# Side-chain replacements in a minibinder against a YCII-related protein

The target is a bacterial YCII-related domain-containing protein.

Target sequence: MQQITDESMQQMLMQTKEYTLVLLKSVPNVQKENVQQILWEHGRRNFQLRAEGLINIVAPVTVENNLAGIAIFNADAEKVKEIMDGDPAVKEGIFTYEILSVRSFPGDSLA

Starting minibinder: MLTEEEIEEAIEEVIKELGIKNLMQKVVIASLFLDEVKKYGYKDEKSLEEAKKYVKKYGPSYAMLI

Computed backbone of the complex, before any changes:
């Protein structure tokens, strides 16, 4: 077992880079006739973005909350805003979003 | 032959049994349940039971559509 040293920590910190975090928020009282179809296309779009390497993490929120989910993008905030503005669920008013610049470790994954 | 009320009650029951509290996840579960019941033509209690089995097994995974 290799111990964590000050030097190994510094090397790891130097390897971090910026990512973009999206907070996907549900809009209460949405009355859309085709919400199911819109959500399906929203999901298809997320799978495509994941396949392209633009979304690294997608995590729907499972507890009662206006936050519907989070995503971490391997793209800058300007690109992510463009992506989110084109999302059918955002365009139809089912979701709103907030974008935050964050840092993380390249290559991290959920176990 | 299933009424809208019977279908809605079954959906609420499954959501409660799965412990799903998030609004959009409830929407996804309801949608999945309705699609499953539709495959059996809204016939009877067996349609509800089959839909419940499917949704209990796969419903949490479909939350990933969010």
């Amino acid at each position: 077992m290799q111990q964590i040293t000050d030097e190994s920590m510094q090397q790891m910190l130097m390897q971090t880079k910026e990512y973009t975090l999206v907070l996907l928020k549900s809009v209460p009282n949405v009355q859309k006739e085709n919400v199911q179809q819109i959500l399906w296309e929203h999901g298809r779009r997320n799978f495509q973005l994941r396949a392209e390497g633009l979304i690294n993490i997608v995590a729907p929120v499972t507890v009662e909350n206006n936050l519907a989910g989070i995503a971490i993008f391997n793209a800058d905030a300007e690109k992510v805003k463009e992506i989110m503005d084109g999302d059918p669920a955002v365009k139809e008013g089912i979701f709103t979003y907030e974008i935050l610049s964050v840092r993380s470790f390249p290559g991290d994954s959920l176990a | 032959m299933l009424t809208e009320e019977e279908i809605e009650e079954a959906i609420e029951e499954v959501i409660k049994e799965l412990g799903i509290k998030n609004l959009m996840q409830k929407v996804v579960i309801a949608s999945l349940f309705l699609d499953e019941v539709k495959k059996y033509g809204y016939k009877d209690e067996k349609s509800l039971e089959e839909a419940k089995k499917y949704v209990k097994k796969y419903g949490p995974s479909y939350a990933m559509l969010i």

All structures and binding effects described here are predicted by computation, not measured in a laboratory.

## D to E at position 35

Binder D35 lies in helix 2. Its contacts are unknown, because the starting design cannot be placed reliably on the target. Relative to this first parent (the best design so far), the E variant probably binds about the same. Lengthening the acidic side chain leaves the placement uncertain, and the parent stays.

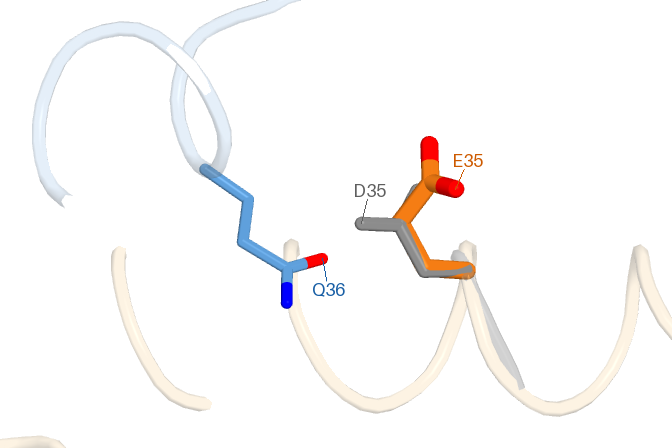
D to E at position 35 near target Q36, with the old binder laid onto the new pose, the old side chain gray, the new one orange and the target blue. Dashes in these pictures mark polar contacts in a single prediction; only those that persist from model to model count as bonds in the text.

## D to S at position 35

The same binder aspartate, with no assignable contacts, becomes small and neutral. The variant's predicted affinity rises above the parent's. A binding mode emerges in which S35 grazes target Q36. Since both acids leave the placement unresolved, removing charge or bulk may be what helps. This design becomes the parent.

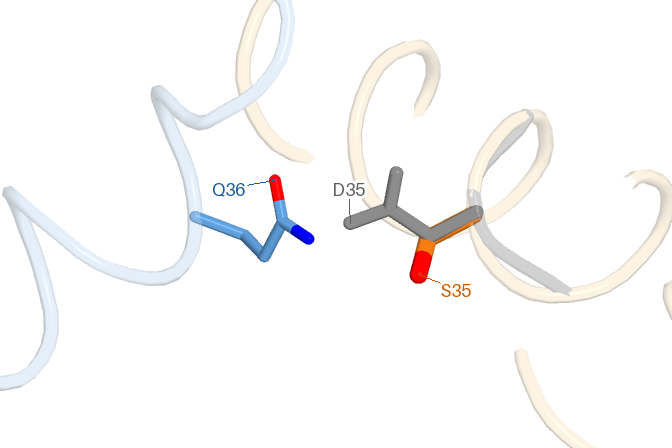
D to S at position 35 near target Q36, with the old binder laid onto the new pose.

## L to R at position 23 and V to L at position 27

In binder helix 2, L23 brushes target N65 and N66, while V27 rests against target V35. Predicted binding under these replacements is greatly improved.

R23 lies against target P28 and hydrogen-bonds to N66, while L27 reaches target V30 and K32 as well as V35. Binder M24 and V28 gain packing on target L39 and Q36, respectively, though binder S31 loses a hydrogen bond to target E33. Arginine plausibly suits the polar loop and leucine the nonpolar patch, but their contributions cannot be separated. Both are carried forward.

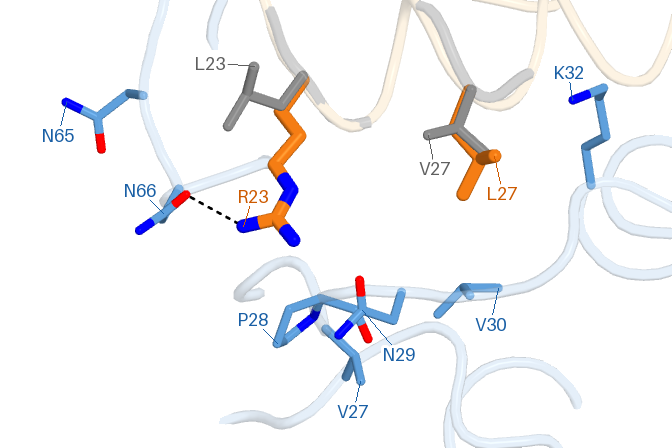
L to R at position 23 and V to L at position 27, with target P28, V30, K32, N65 and N66.

## Y to R at position 40

Binder Y40, in helix 2, makes no lasting contact with the target. Relative to the parent, the R variant probably binds about the same. R40 also finds no steady partner, which may explain the tolerance. Elsewhere, binder K26 gains a salt bridge to target E64, and binder M24 leaves target L39. The parent stays.

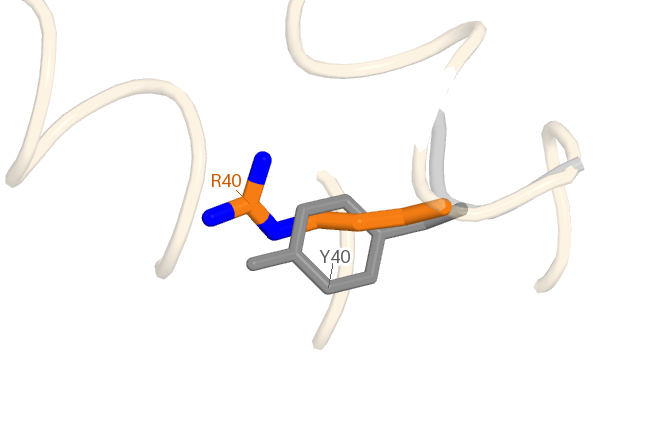
Y to R at position 40, with no target residue close enough to draw.

## M to A at position 24

Binder M24, in helix 2, sits against the nonpolar target residues L39, A68, I94 and F95. The alanine variant's affinity probably rises above the parent's. A24 keeps only A68 and F95, so more contact is not always better. A methyl group may let the helix settle where methionine crowds it. This design becomes the parent.

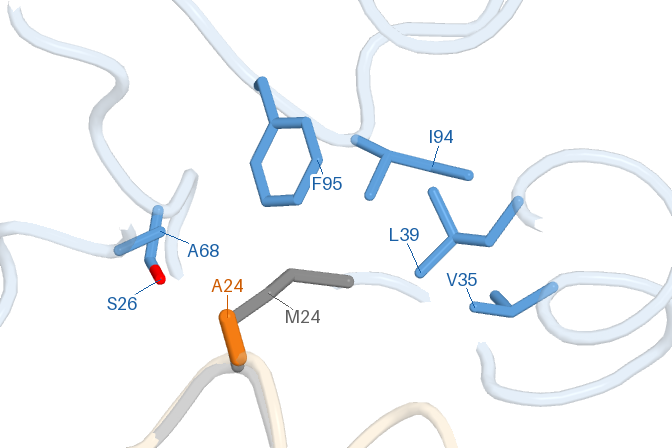
M to A at position 24, with target L39, A68, I94 and F95.

## S to A at position 31 and I to L at position 66

Binder S31, in helix 2, nestles against target K32, V35 and Q36 and hydrogen-bonds to their backbone. The binder's terminal I66 touches target P60, A68 and F95, and its backbone bonds to H42. Predicted binding under this pair is severely impaired.

A31 retains only packing on Q36. L66 loses A68, although its backbone adds a bond to target N46. Losing the serine hydroxyl is a plausible cause, but neither replacement is tested alone, and neither is kept.

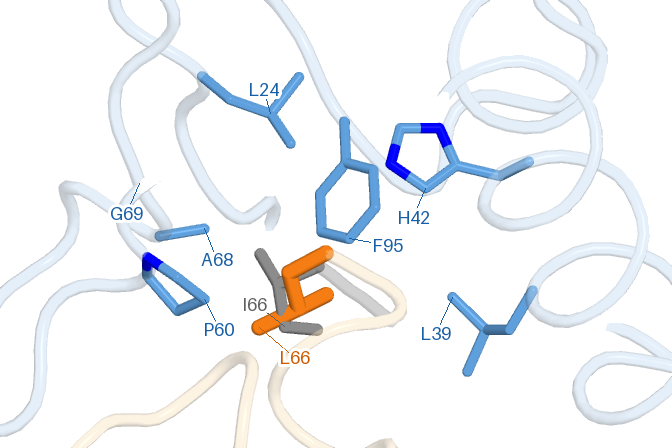
I to L at position 66, with target H42, P60, A68 and F95.

## L to I at position 27

Binder L27 spans target V30, K32 and V35. Relative to the parent, its isomer probably binds far worse. I27 only skims target V27 and V35, and target K32 loses its salt bridge to binder E8 and its hydrogen bond from binder S31. Isoleucine, like the original valine, branches next to the backbone and may lack leucine's reach. L27 stays.

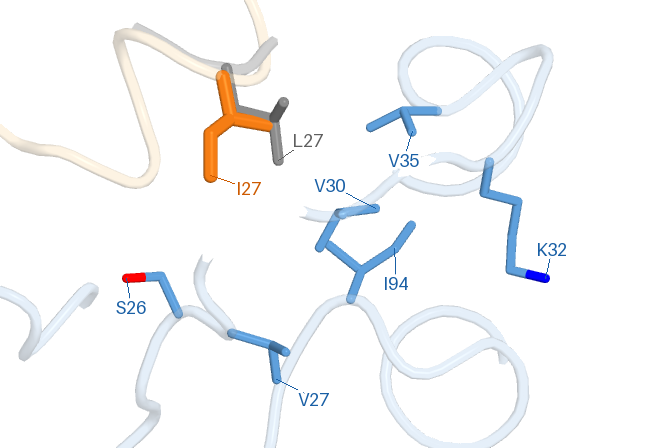
L to I at position 27, with target V27, V30, K32 and V35.

## A to S at position 24 and L to F at position 27

Binder A24 touches target A68 and F95, and binder L27 covers target V30, K32 and V35. The variant's affinity probably sinks far below the parent's. No reliable binding mode remains. A hydroxyl may suit the nonpolar site poorly, or the aromatic ring may be too bulky. Both replacements are dropped.

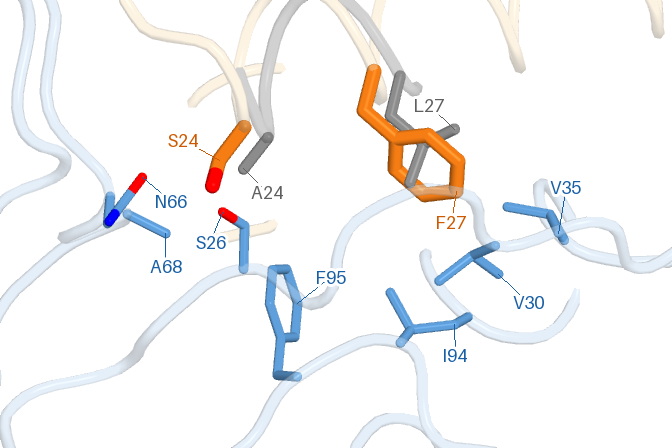
A to S at position 24 and L to F at position 27, with target V30, V35, A68 and F95.

## N to V at position 22

Binder N22, in the loop before helix 2, hydrogen-bonds to the backbone of target V61, V63, N65 and L67 and lies against V61 and T62. Predicted binding with valine is severely impaired. The binder no longer has a dependable position. Valine's side chain cannot hydrogen-bond, so it presumably removes an anchor to this target loop. N22 stays.

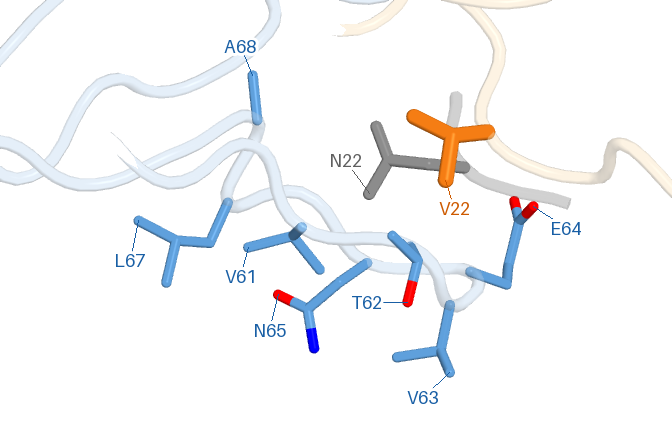
N to V at position 22, with target V61, V63, N65 and L67.

## Q to L at position 25 and V to A at position 28

In binder helix 2, Q25 lightly touches target P60, V61 and T62, while V28 meets target Q36 and L39. Relative to the parent, this design probably binds far worse. Its placement becomes uncertain. One replacement removes a polar group and the other trims nonpolar surface, and this design cannot tell their effects apart. Neither is kept.

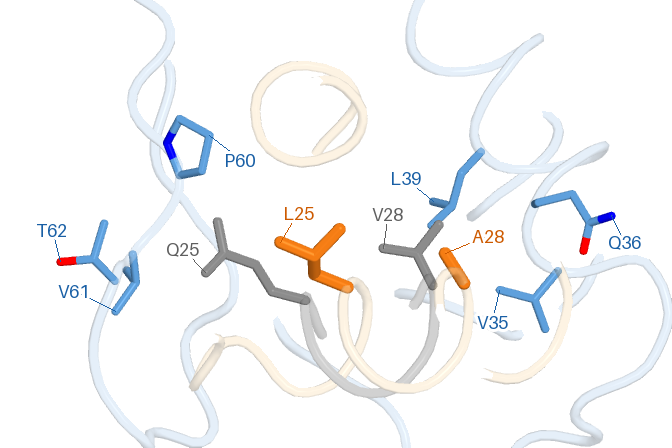
Q to L at position 25 and V to A at position 28, with target Q36, L39, P60, V61 and T62.

## E to K at position 8 and R to P at position 23

Binder E8, in helix 1, forms a salt bridge with target K32. Binder R23 lies against target S26 and hydrogen-bonds to N66. The variant's predicted affinity falls below the parent's.

K8 has no steady partner, and P23 merely brushes target S26, E64 and N65. Binder L27 and S31 also lose hold of target K32. Either the charge reversal or the lost arginine bond could contribute. The parent stays.

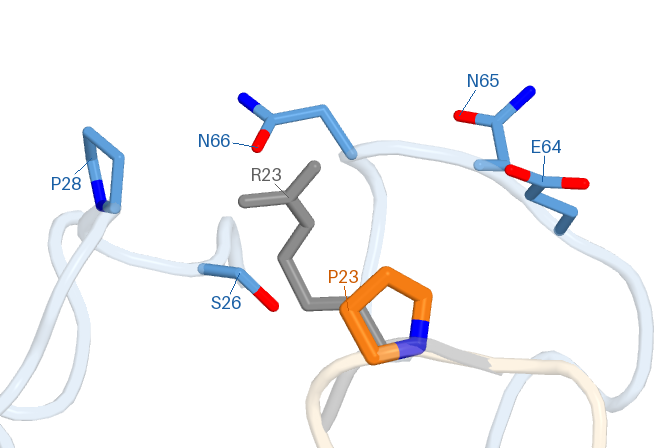
R to P at position 23, with target S26, E64, N65 and N66.

## K to R at position 21 and A to M at position 24

Binder K21, in a loop, rests on target V63, and binder A24 on target A68 and F95. Binding under these replacements is predicted to be impaired.

R21 keeps V63, while M24 adds target S26, L39 and I94. Binder K38 loses its salt bridge to target E33. The result agrees with the earlier preference for alanine at position 24, though R21 may share responsibility. Neither is kept.

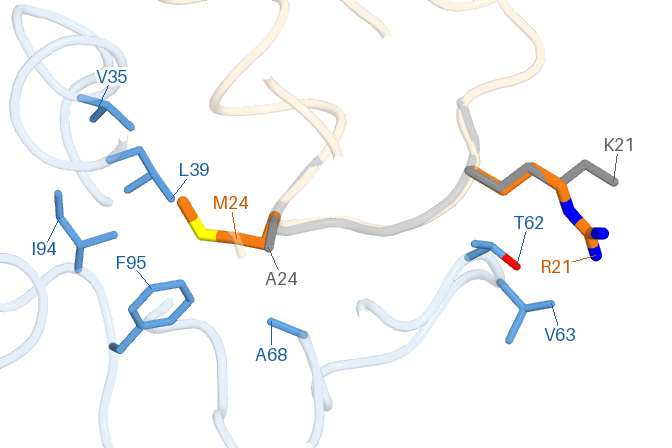
K to R at position 21 and A to M at position 24, with target L39, V63, A68, I94 and F95.

## N to Q at position 22

Binder N22 bonds to the target backbone at V61, V63, N65 and L67, and glutamine carries the same amide on a longer chain. Relative to the parent, this variant probably binds far worse.

Q22 bonds to the backbone of target V61 and A68 only. Binder R23 gains bonds to target S26, but binder A24 leaves target A68, and binder E8 and L27 leave target K32. The loop appears to need an amide at asparagine's reach, so N22 stays.

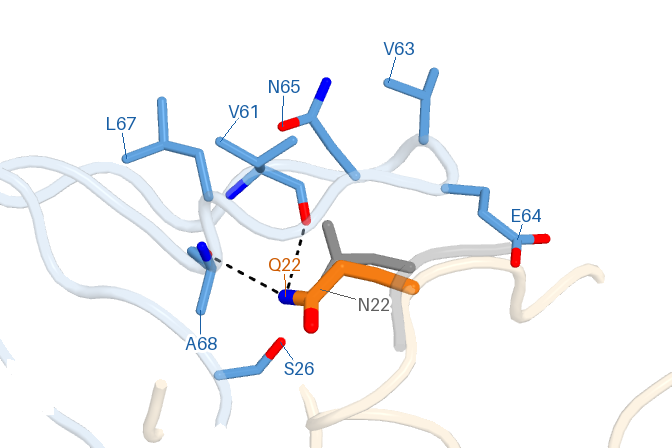
N to Q at position 22, with target V61, V63, N65, L67 and A68.

## A to G at position 63

Binder A63, in helix 3, makes only glancing contact with target P60. The glycine variant's affinity probably sinks far below the parent's. G63 touches P60 just as lightly, so the local contact explains little. Distant contacts shift, with binder E8 and L27 losing target K32. Glycine's flexibility may loosen helix 3 and disturb the wider fit. A63 stays.

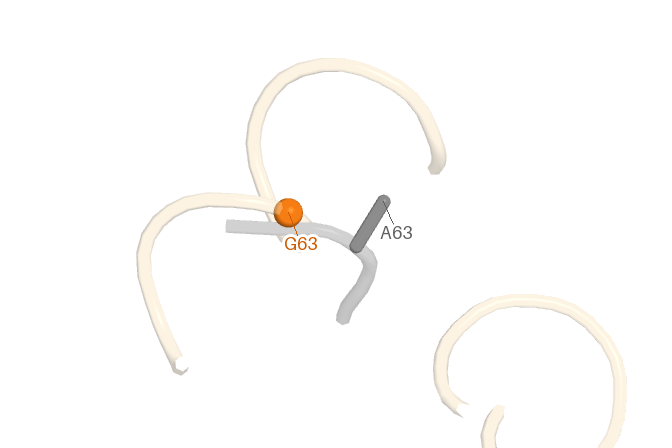
A to G at position 63, with no target residue close enough to draw.

## A to Q at position 63 and M to A at position 64

In binder helix 3, A63 grazes target P60 and M64 presses against it. Predicted binding under this pair is severely impaired.

Both new residues only skim P60. Binder Y62 loses target Q36, and binder K38 its salt bridge to target E33. Reduced cover of the proline ring may matter, but so may the larger residue at position 63. The parent stays.

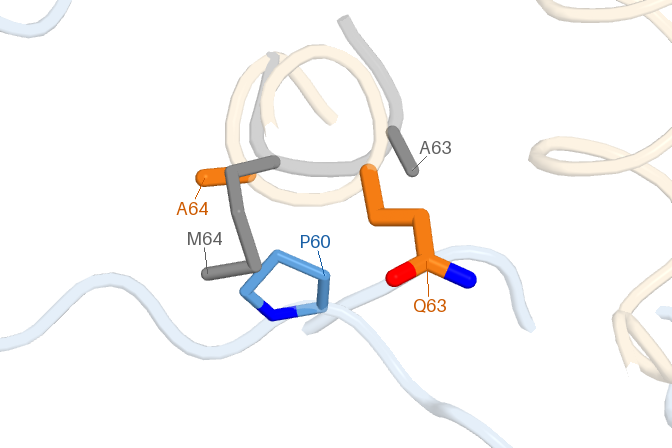
A to Q at position 63 and M to A at position 64, with target P60.

## Q to L at position 25

Binder Q25, which lightly touches target P60, V61 and T62, now changes alone. Relative to the parent, the variant probably binds far worse. No trustworthy placement survives, so this replacement could account for the earlier paired result without any change to binder V28. Such faint contacts do not explain the loss, though a polar group may be needed beside the target backbone. Q25 stays.

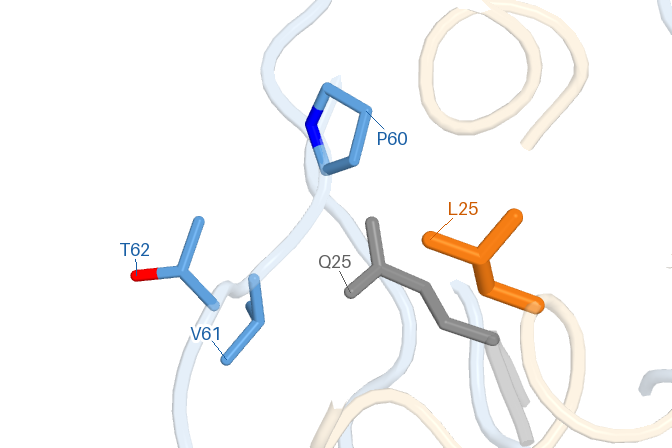
Q to L at position 25, with target P60, V61 and T62.

## N to L at position 22 and S to W at position 31

Binder N22 hydrogen-bonds to the target backbone between V61 and L67, and binder S31 to that of K32, V35 and Q36. The variant's affinity probably falls far below the parent's. It has no well-defined binding mode. Leucine lacks the amide and tryptophan may overfill serine's site, so either could be responsible. Both are dropped.

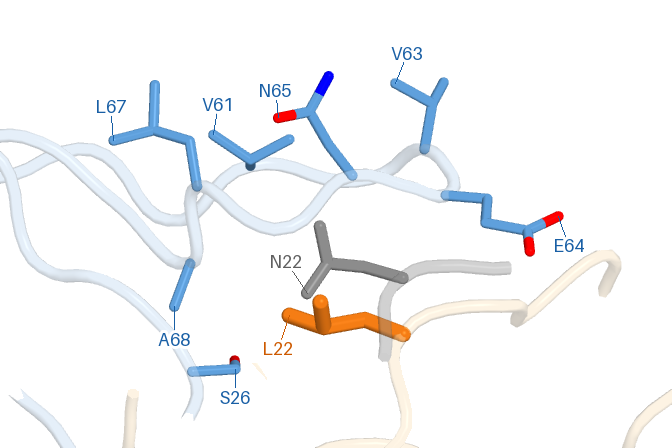
N to L at position 22, with target V61, V63, N65 and L67.

## L to P at position 27 and L to F at position 32

In binder helix 2, L27 covers target V30, K32 and V35, while L32 just reaches target Q36. Predicted binding under these replacements is severely impaired. The binder cannot be placed with confidence. Proline may distort the helix as well as remove leucine's packing, and the effect of phenylalanine cannot be separated. Neither is kept.

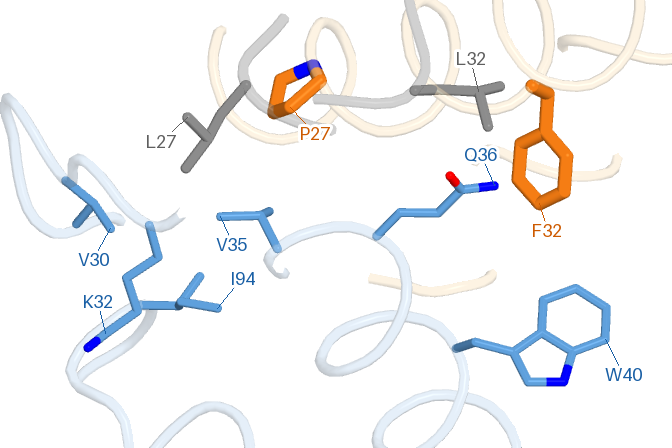
L to P at position 27 and L to F at position 32, with target V30, K32, V35 and Q36.

## What the predictions favor against this target

The best design carries L to R at position 23, M to A at position 24, V to L at position 27 and D to S at position 35. It has a confidently modelled interface and is predicted to bind far better than the starting design.

Final minibinder: MLTEEEIEEAIEEVIKELGIKNRAQKLVIASLFLSEVKKYGYKDEKSLEEAKKYVKKYGPSYAMLI

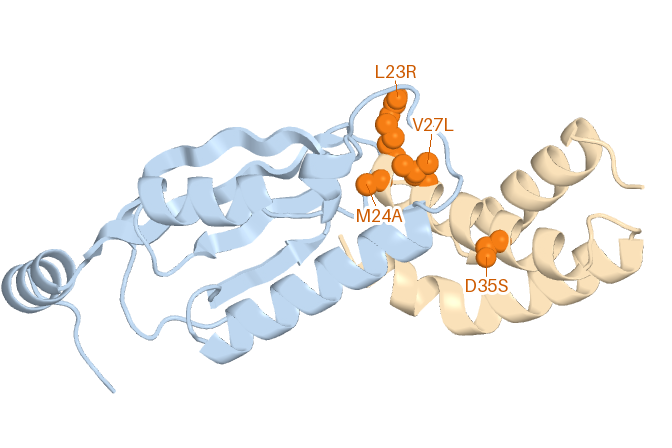
The final complex, with the target pale blue, the binder pale orange and side chains that differ from the start as orange spheres.

The predictions favor short polar side chains that bond to the target's backbone. Binder N22 is the clearest case, at target V61 to L67. Binder S31 seems to play that role at target K32, V35 and Q36, although it is never changed alone.

Between these anchors, nonpolar shape matters. The models prefer a small alanine at binder position 24, against target A68 and F95, and leucine at position 27, against target V30, K32 and V35. They also favor glutamine at position 25 and neutral serine at position 35, near target Q36.

Other modelled contacts are less directly tested. Binder R23 bonds to target N66, and binder E8 and K38 pair with target K32 and E33, respectively. Binder V28, Y62 and L65 cover the target helix around Q36, L39 and W40, while binder M64 and I66 cover target P60.

The predictions argue against lengthening or removing the amide at binder position 22, and against methionine at 24, leucine at 25, isoleucine at 27, an acid at 35 and glycine at 63. Here, even a conservative replacement or a change at a faint contact can cost much of the predicted binding.